# Fitting a minibinder to a four-helix bundle

A tryptophan ends the target's chain, in a loop beside a mostly helical site of leucines and charged side chains. The target is a four-helix bundle protein from unclassified Betaproteobacteria, and the binder had 63 residues. The structures are models, so read every binding effect as a prediction, not a measurement.

Target sequence: MAAPTTHRDVVAWQEAMALVEAVYRDTARFPRHETFALRAQIRQAALCVPSRLAEGATRGTVGELLAFLAMSCGSLAALETQLEIAMRLGYLEPHAGAVIRTRRLGMLVATLRHSLASEESGNNGDERW

Starting binder: PTRAERGIEIMRRAVAMYRRNGDDSSANLVQFILDTPRLARLYKRAPASPDYDLDRFERVMLA

Structure prediction before any mutation:
Amino acid sequence: MAAPTTHRDVVAWQEAMALVEAVYRDTARFPRHETFALRAQIRQAALCVPSRLAEGATRGTVGELLAFLAMSCGSLAALETQLEIAMRLGYLEPHAGAVIRTRRLGMLVATLRHSLASEESGNNGDERW
Amino acid sequence: PTRAERGIEIMRRAVAMYRRNGDDSSANLVQFILDTPRLARLYKRAPASPDYDLDRFERVMLA
């Protein structure tokens, strides 16, 4: 396989799309005064996750892919923070699907990012392990 | 059991749970990692940070 990172992005992108759906579902009943405030911020951060993964999937180098994975990690961290704010304000339950999926995907994308960075270093020197 | 074996066990349990719940996109992503042995062994080298703590990993993945 000449581009091993491409199929990884497709699978992660599919989960990112499910995350966006969960975020829209779980923020639908936020108070109306949040429509253009916290709700909009949360939804924007959620949309960035699959967008950055898709953008990375179209790039030709592992270095570019890693940059978009890093941006996805950043968006997931922002989303997690904003969902925590929503929980503290009483808008979300701690076990809401959006919260669970954000934490999960954040860990899994970080795992993918670290794995690809290690492969790009290219060395199986056992001393680095 | 080793860290790698425990990490694989957590991921295997997570896939089973996600499939039972109909969450195939999450299951497919974790299964992709399991099907790539070098990726699944990353927990052997996981940094000593709270974000890579296997107890936390288990709580998040199986929440």

Each design made one or more replacements in the best binder so far, called the template.

## Design 1: I33→V

Relative to the template, I33→V weakened the predicted association with the target. In binder helix 2, isoleucine had grazed target L108 and L112, whereas the shorter valine reached only L112. Binder S25 also lost its packing against target E15. Even light hydrophobic contact may have been useful here, and I33 stayed.

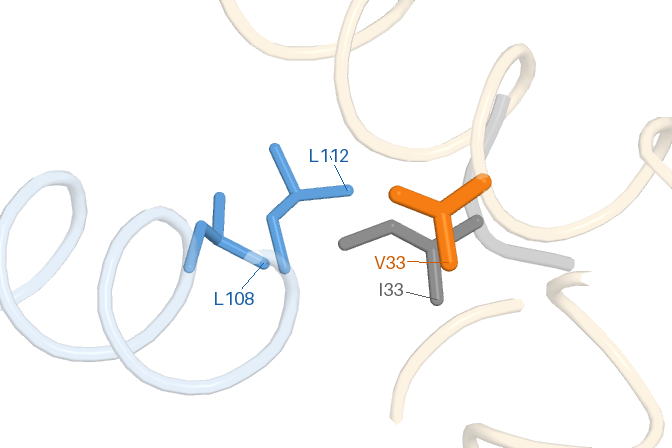
I33→V beside target L108 and L112, with the old side chain gray, the new one orange and target residues blue. These views use one predicted model apiece and draw its polar contacts as dashes; the description keeps to bonds found in a majority of the models.

## Design 2: N28→L, L39→R, M61→Y

With N28→L, L39→R and M61→Y, predicted affinity fell far below the template's. Binder N28 had brushed target V11 and Q14, while binder L39 and M61 had rested against target S115 and L108, respectively. The variant could not be placed reliably, and no single replacement could be blamed.

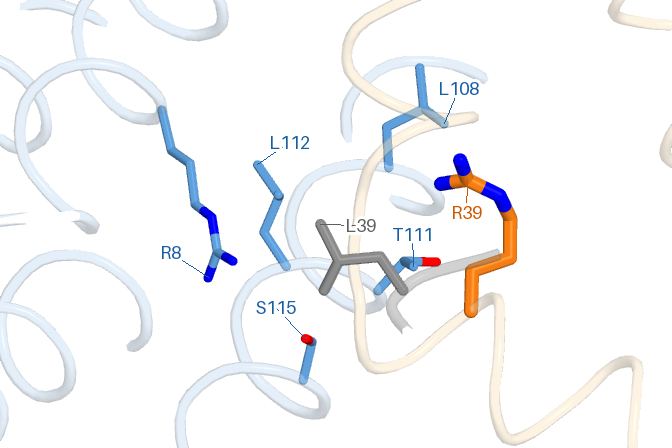
L39→R, overlaid on the earlier pose, near target L108, T111, L112 and S115.

## Design 3: R45→D

R45→D greatly weakened modelled binding. The arginine, in binder helix 3, had only skimmed target S118, and the aspartate variant found no convincing position. That faint contact did not explain the loss, though a new negative charge might have been unwelcome near target E119.

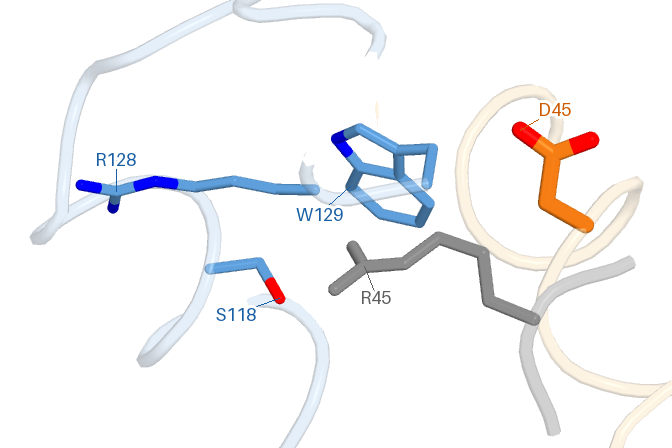
R45→D, overlaid on the earlier pose, near target S118, R128 and W129.

## Design 4: L29→V, F32→Y, F57→Q

Compared with the template, L29→V, F32→Y and F57→Q sharply weakened the computed association. Binder L29 had nestled among target V11, A12, E15 and L108, with binder F32 against V11 and binder F57 against target M107. Shrinking one greasy side chain and making two more polar plausibly eroded this packing, but no dependable complex emerged to show how.

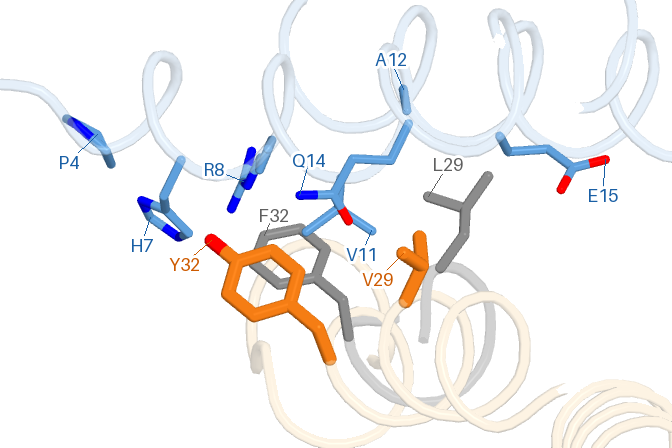
L29→V and F32→Y, overlaid on the earlier pose, near target H7, R8, V11, A12 and E15.

## Design 5: Y18→F

For Y18→F, expected affinity was greatly diminished. The tyrosine, in binder helix 1, had lain against target R104. Phenylalanine kept the ring, yet left the binder's placement uncertain. The missing hydroxyl evidently mattered to the model, though the packing contact alone did not reveal why.

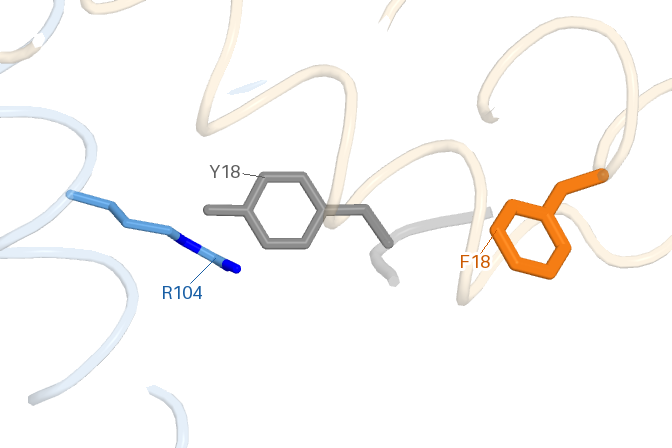
Y18→F, overlaid on the earlier pose, beside target R104.

## Design 6: M61→Q

M61→Q was predicted to weaken binding severely. Methionine in binder helix 4 had pressed against target L108, and with glutamine no trustworthy arrangement was found. The two are similar in length, so the polar amide was probably a poor partner for leucine.

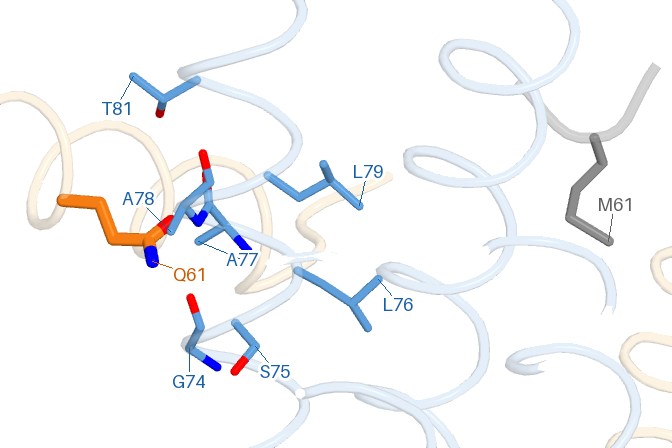
M61→Q, overlaid on the earlier pose, with target G74 through L79 and T81.

## Design 7: D23→Q, V30→I, F32→H

Against the template, D23→Q, V30→I and F32→H greatly weakened the modelled association. Binder loop residue D23 had formed salt bridges with target R101 and R104 while sitting near the like-charged target E15. Binder V30 and F32 had contacted target L108 and V11, respectively. The variant had no reliable placement, and the three effects could not be separated. The starting binder remained the template.

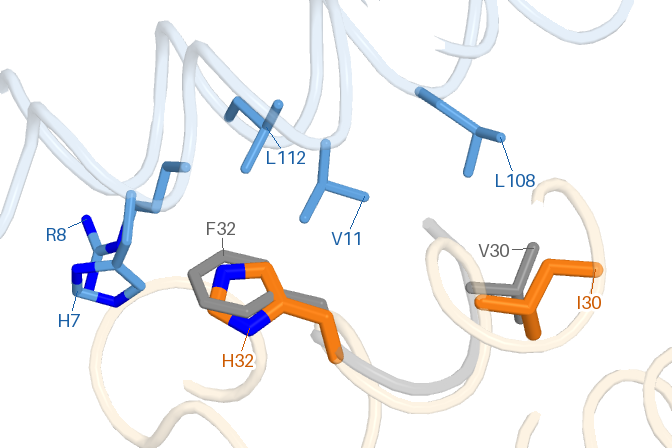
F32→H and V30→I, overlaid on the earlier pose, near target H7, R8, V11, L108 and L112.

## Design 8: S26→L

With S26→L, predicted affinity improved over the template. Serine in binder helix 2 had hydrogen-bonded to target E15, R101 and R104. Leucine gave up those side-chain bonds, but kept the backbone bond to E15 and packed against that residue.

The binder shifted, bringing its F32 against target L112 and its V60 into a backbone hydrogen bond with R104. Binder D23 lost both its bridge to R104 and its awkward proximity to E15. The gain may have come from this resettling as much as from leucine itself. This design became the template.

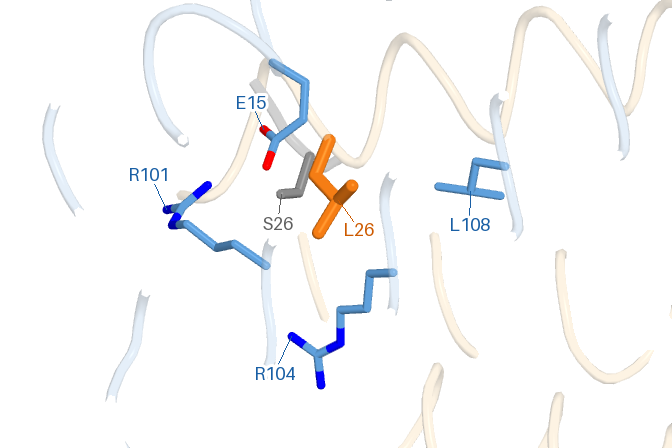
S26→L among target E15, R101, R104 and L108.

## Design 9: Y18→F, R38→K, Y52→R

Y18→F, R38→K and Y52→R together weakened computed binding drastically. In this template, binder Y18 hydrogen-bonded to target R104, and binder Y52 to target H114. Binder R38 bonded to the backbone of target S118 and leaned on S118 and E119. The variant could not be positioned with confidence. Y18→F had already been costly alone, so the other replacements need not have been harmful.

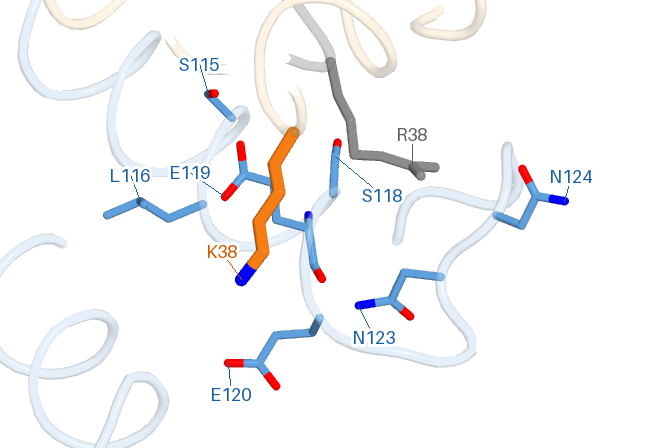
R38→K, overlaid on the earlier pose, near target S115, L116, S118 and E119.

## Design 10: D23→K

Relative to the template, D23→K strengthened the predicted association. Aspartate had retained a salt bridge to target R101, which lysine merely brushed. The binder shifted again: its L26 met target R104, and its L42 gained packing with target L112 and a backbone hydrogen bond to target S115. Binder V30 and I33 left target L108, and binder F32 left L112.

Local charge did not explain the improvement, so the new seating was the likelier cause. K23 joined L26 in the template.

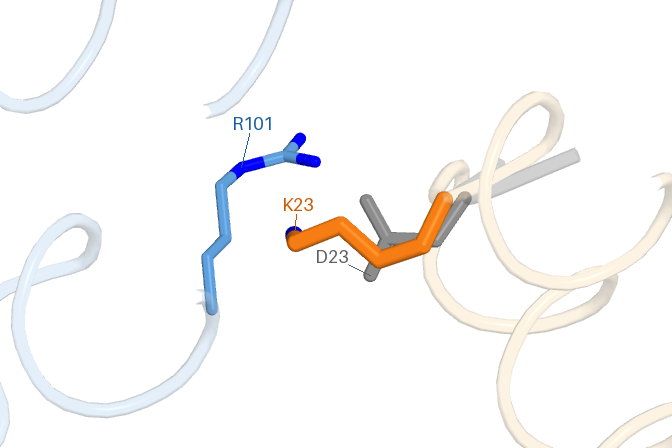
D23→K beside target R101.

## Design 11: L29→M

For L29→M, modelled affinity dropped far below the template's. Leucine had contacted target V11, A12 and L108, and methionine added target E15 and L105. However, the binder moved: its Y18 lost packing with target R104, its S25 lost packing with target Q14 and E15, and its K23 approached the like-charged R104. Extra local contact apparently came at the expense of the wider fit.

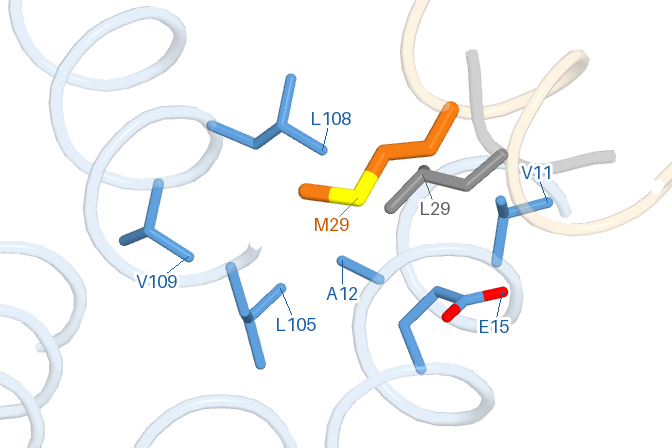
L29→M among target V11, A12, E15, L105 and L108.

## Design 12: R56→M

R56→M was expected to weaken binding greatly. Both side chains at this position in binder helix 4 lay against target M107, but the variant adopted a different pose. The shared contact did not explain the loss. Arginine's charge may have helped orient the binder.

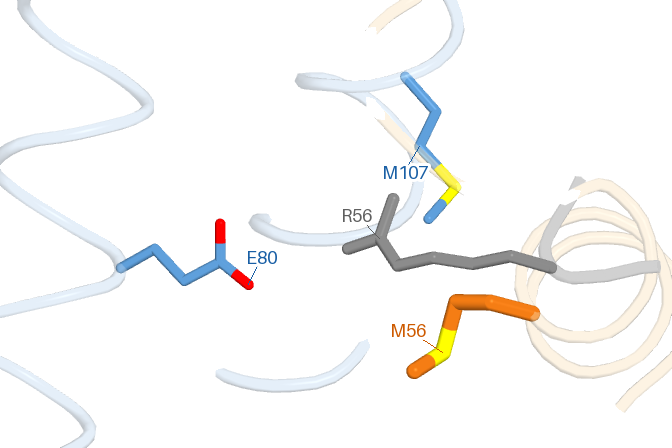
R56→M near target E80 and M107.

## Design 13: N28→R

Compared with the template, N28→R sharply weakened the computed association. Asparagine in binder helix 2 had just reached target V11, whereas arginine packed against it and hydrogen-bonded to target Q14. As in design 11, the binder shifted, its Y18 and S25 lost packing, and its K23 neared target R104. The new bond seemingly could not offset these changes.

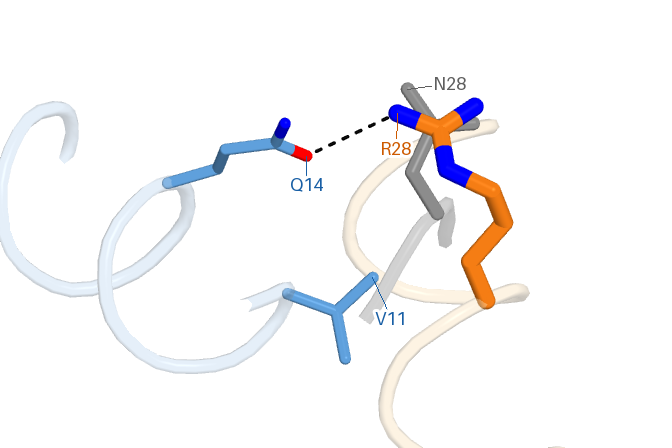
N28→R beside target V11 and Q14.

## Design 14: L29→W, R38→Y, A46→H

With L29→W, R38→Y and A46→H, predicted affinity was greatly diminished. Binder L29 had sat among target V11, A12 and L108, and binder R38 had grazed target V62. Binder A46 had touched target H114 and made a backbone hydrogen bond with target S115. Bulky rings may have crowded the interface, but the model offered no credible complex in which to check.

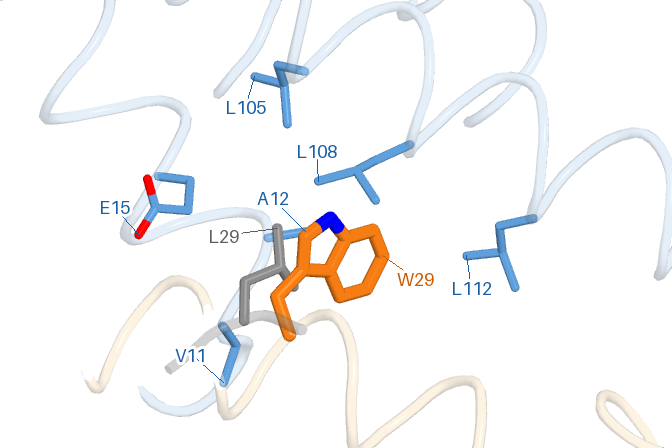
L29→W among target V11, A12, E15, L105, L108 and L112.

## Design 15: F57→M

F57→M severely weakened modelled binding. Methionine kept phenylalanine's contact with target M107, but the binder slid. Its Y18, S25 and L42 lost packing with target R104, E15 and L112, respectively, and its K23 again approached R104. The rigid ring may have braced helix 4 better than a flexible chain could. F57 stayed.

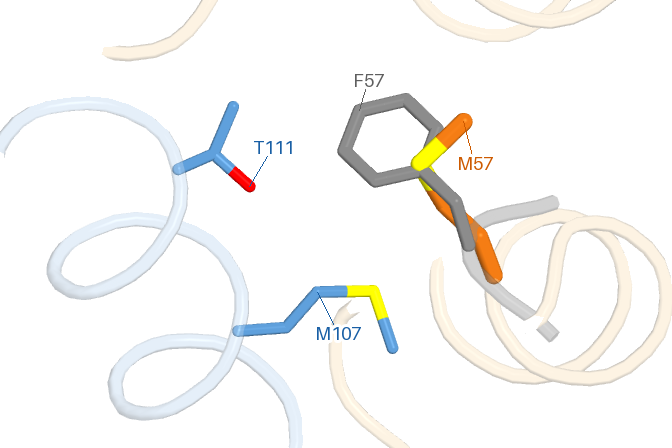
F57→M beside target M107 and T111.

## Design 16: L26→S, S49→E, Y52→F

Relative to the template, L26→S, S49→E and Y52→F strengthened the predicted association. Binder S26 traded leucine's packing for renewed hydrogen bonds to target E15, R101 and R104. In the binder loop after helix 3, S49 had only brushed target H114, while E49 packed against it and hydrogen-bonded to it. Binder F52 lost tyrosine's bond to target T111 and its contact with H114, keeping a light touch on T111.

Elsewhere, binder F32 gained target H7 and R8, and binder R38 reached the target's terminal tryptophan, W129, though binder L29 left target L108. No replacement could take sole credit, and all three were kept.

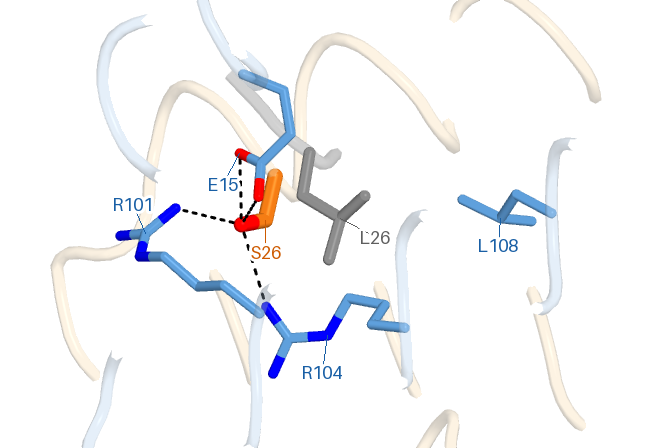
L26→S among target E15, R101, R104 and L108.

## What the target wants from a binder

Design 16 was the best overall, with a confidently modelled interface and predicted binding far better than the start's. It carried D23→K, S49→E and Y52→F, with position 26 back to serine.

Final binder: PTRAERGIEIMRRAVAMYRRNGKDSSANLVQFILDTPRLARLYKRAPAEPDFDLDRFERVMLA

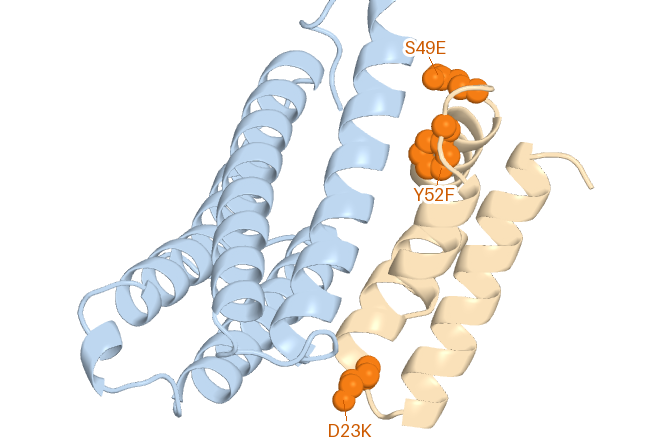
The final complex, with the target pale blue, the binder pale orange and side chains differing from the start as orange spheres.

The predictions favor hydrophobic side chains across the target's helices: binder L29 and F32 around target V11, F57 and V60 at target M107, M61 at target L108, and L42 and Y43 at target L112. Isoleucine was preferred to valine at binder position 33.

Around these, they favor tyrosine at binder position 18 against target R104, and arginines at 45 and 56 against target S118 and M107. Binder S25 and S26 supplied hydrogen bonds to target E15, although leucine also served at 26. Binder E49 bonded to target H114, and binder R38 paired with target E127 beside W129, but neither role was tested alone.

The predictions argue against aspartate at binder position 23 (lysine fared better) or 45, glutamine at 61, arginine at 28, phenylalanine at 18, and methionine at 29, 56 or 57. Above all, they favor preserving the overall seating, since an added contact or salt bridge was a poor guide to the outcome.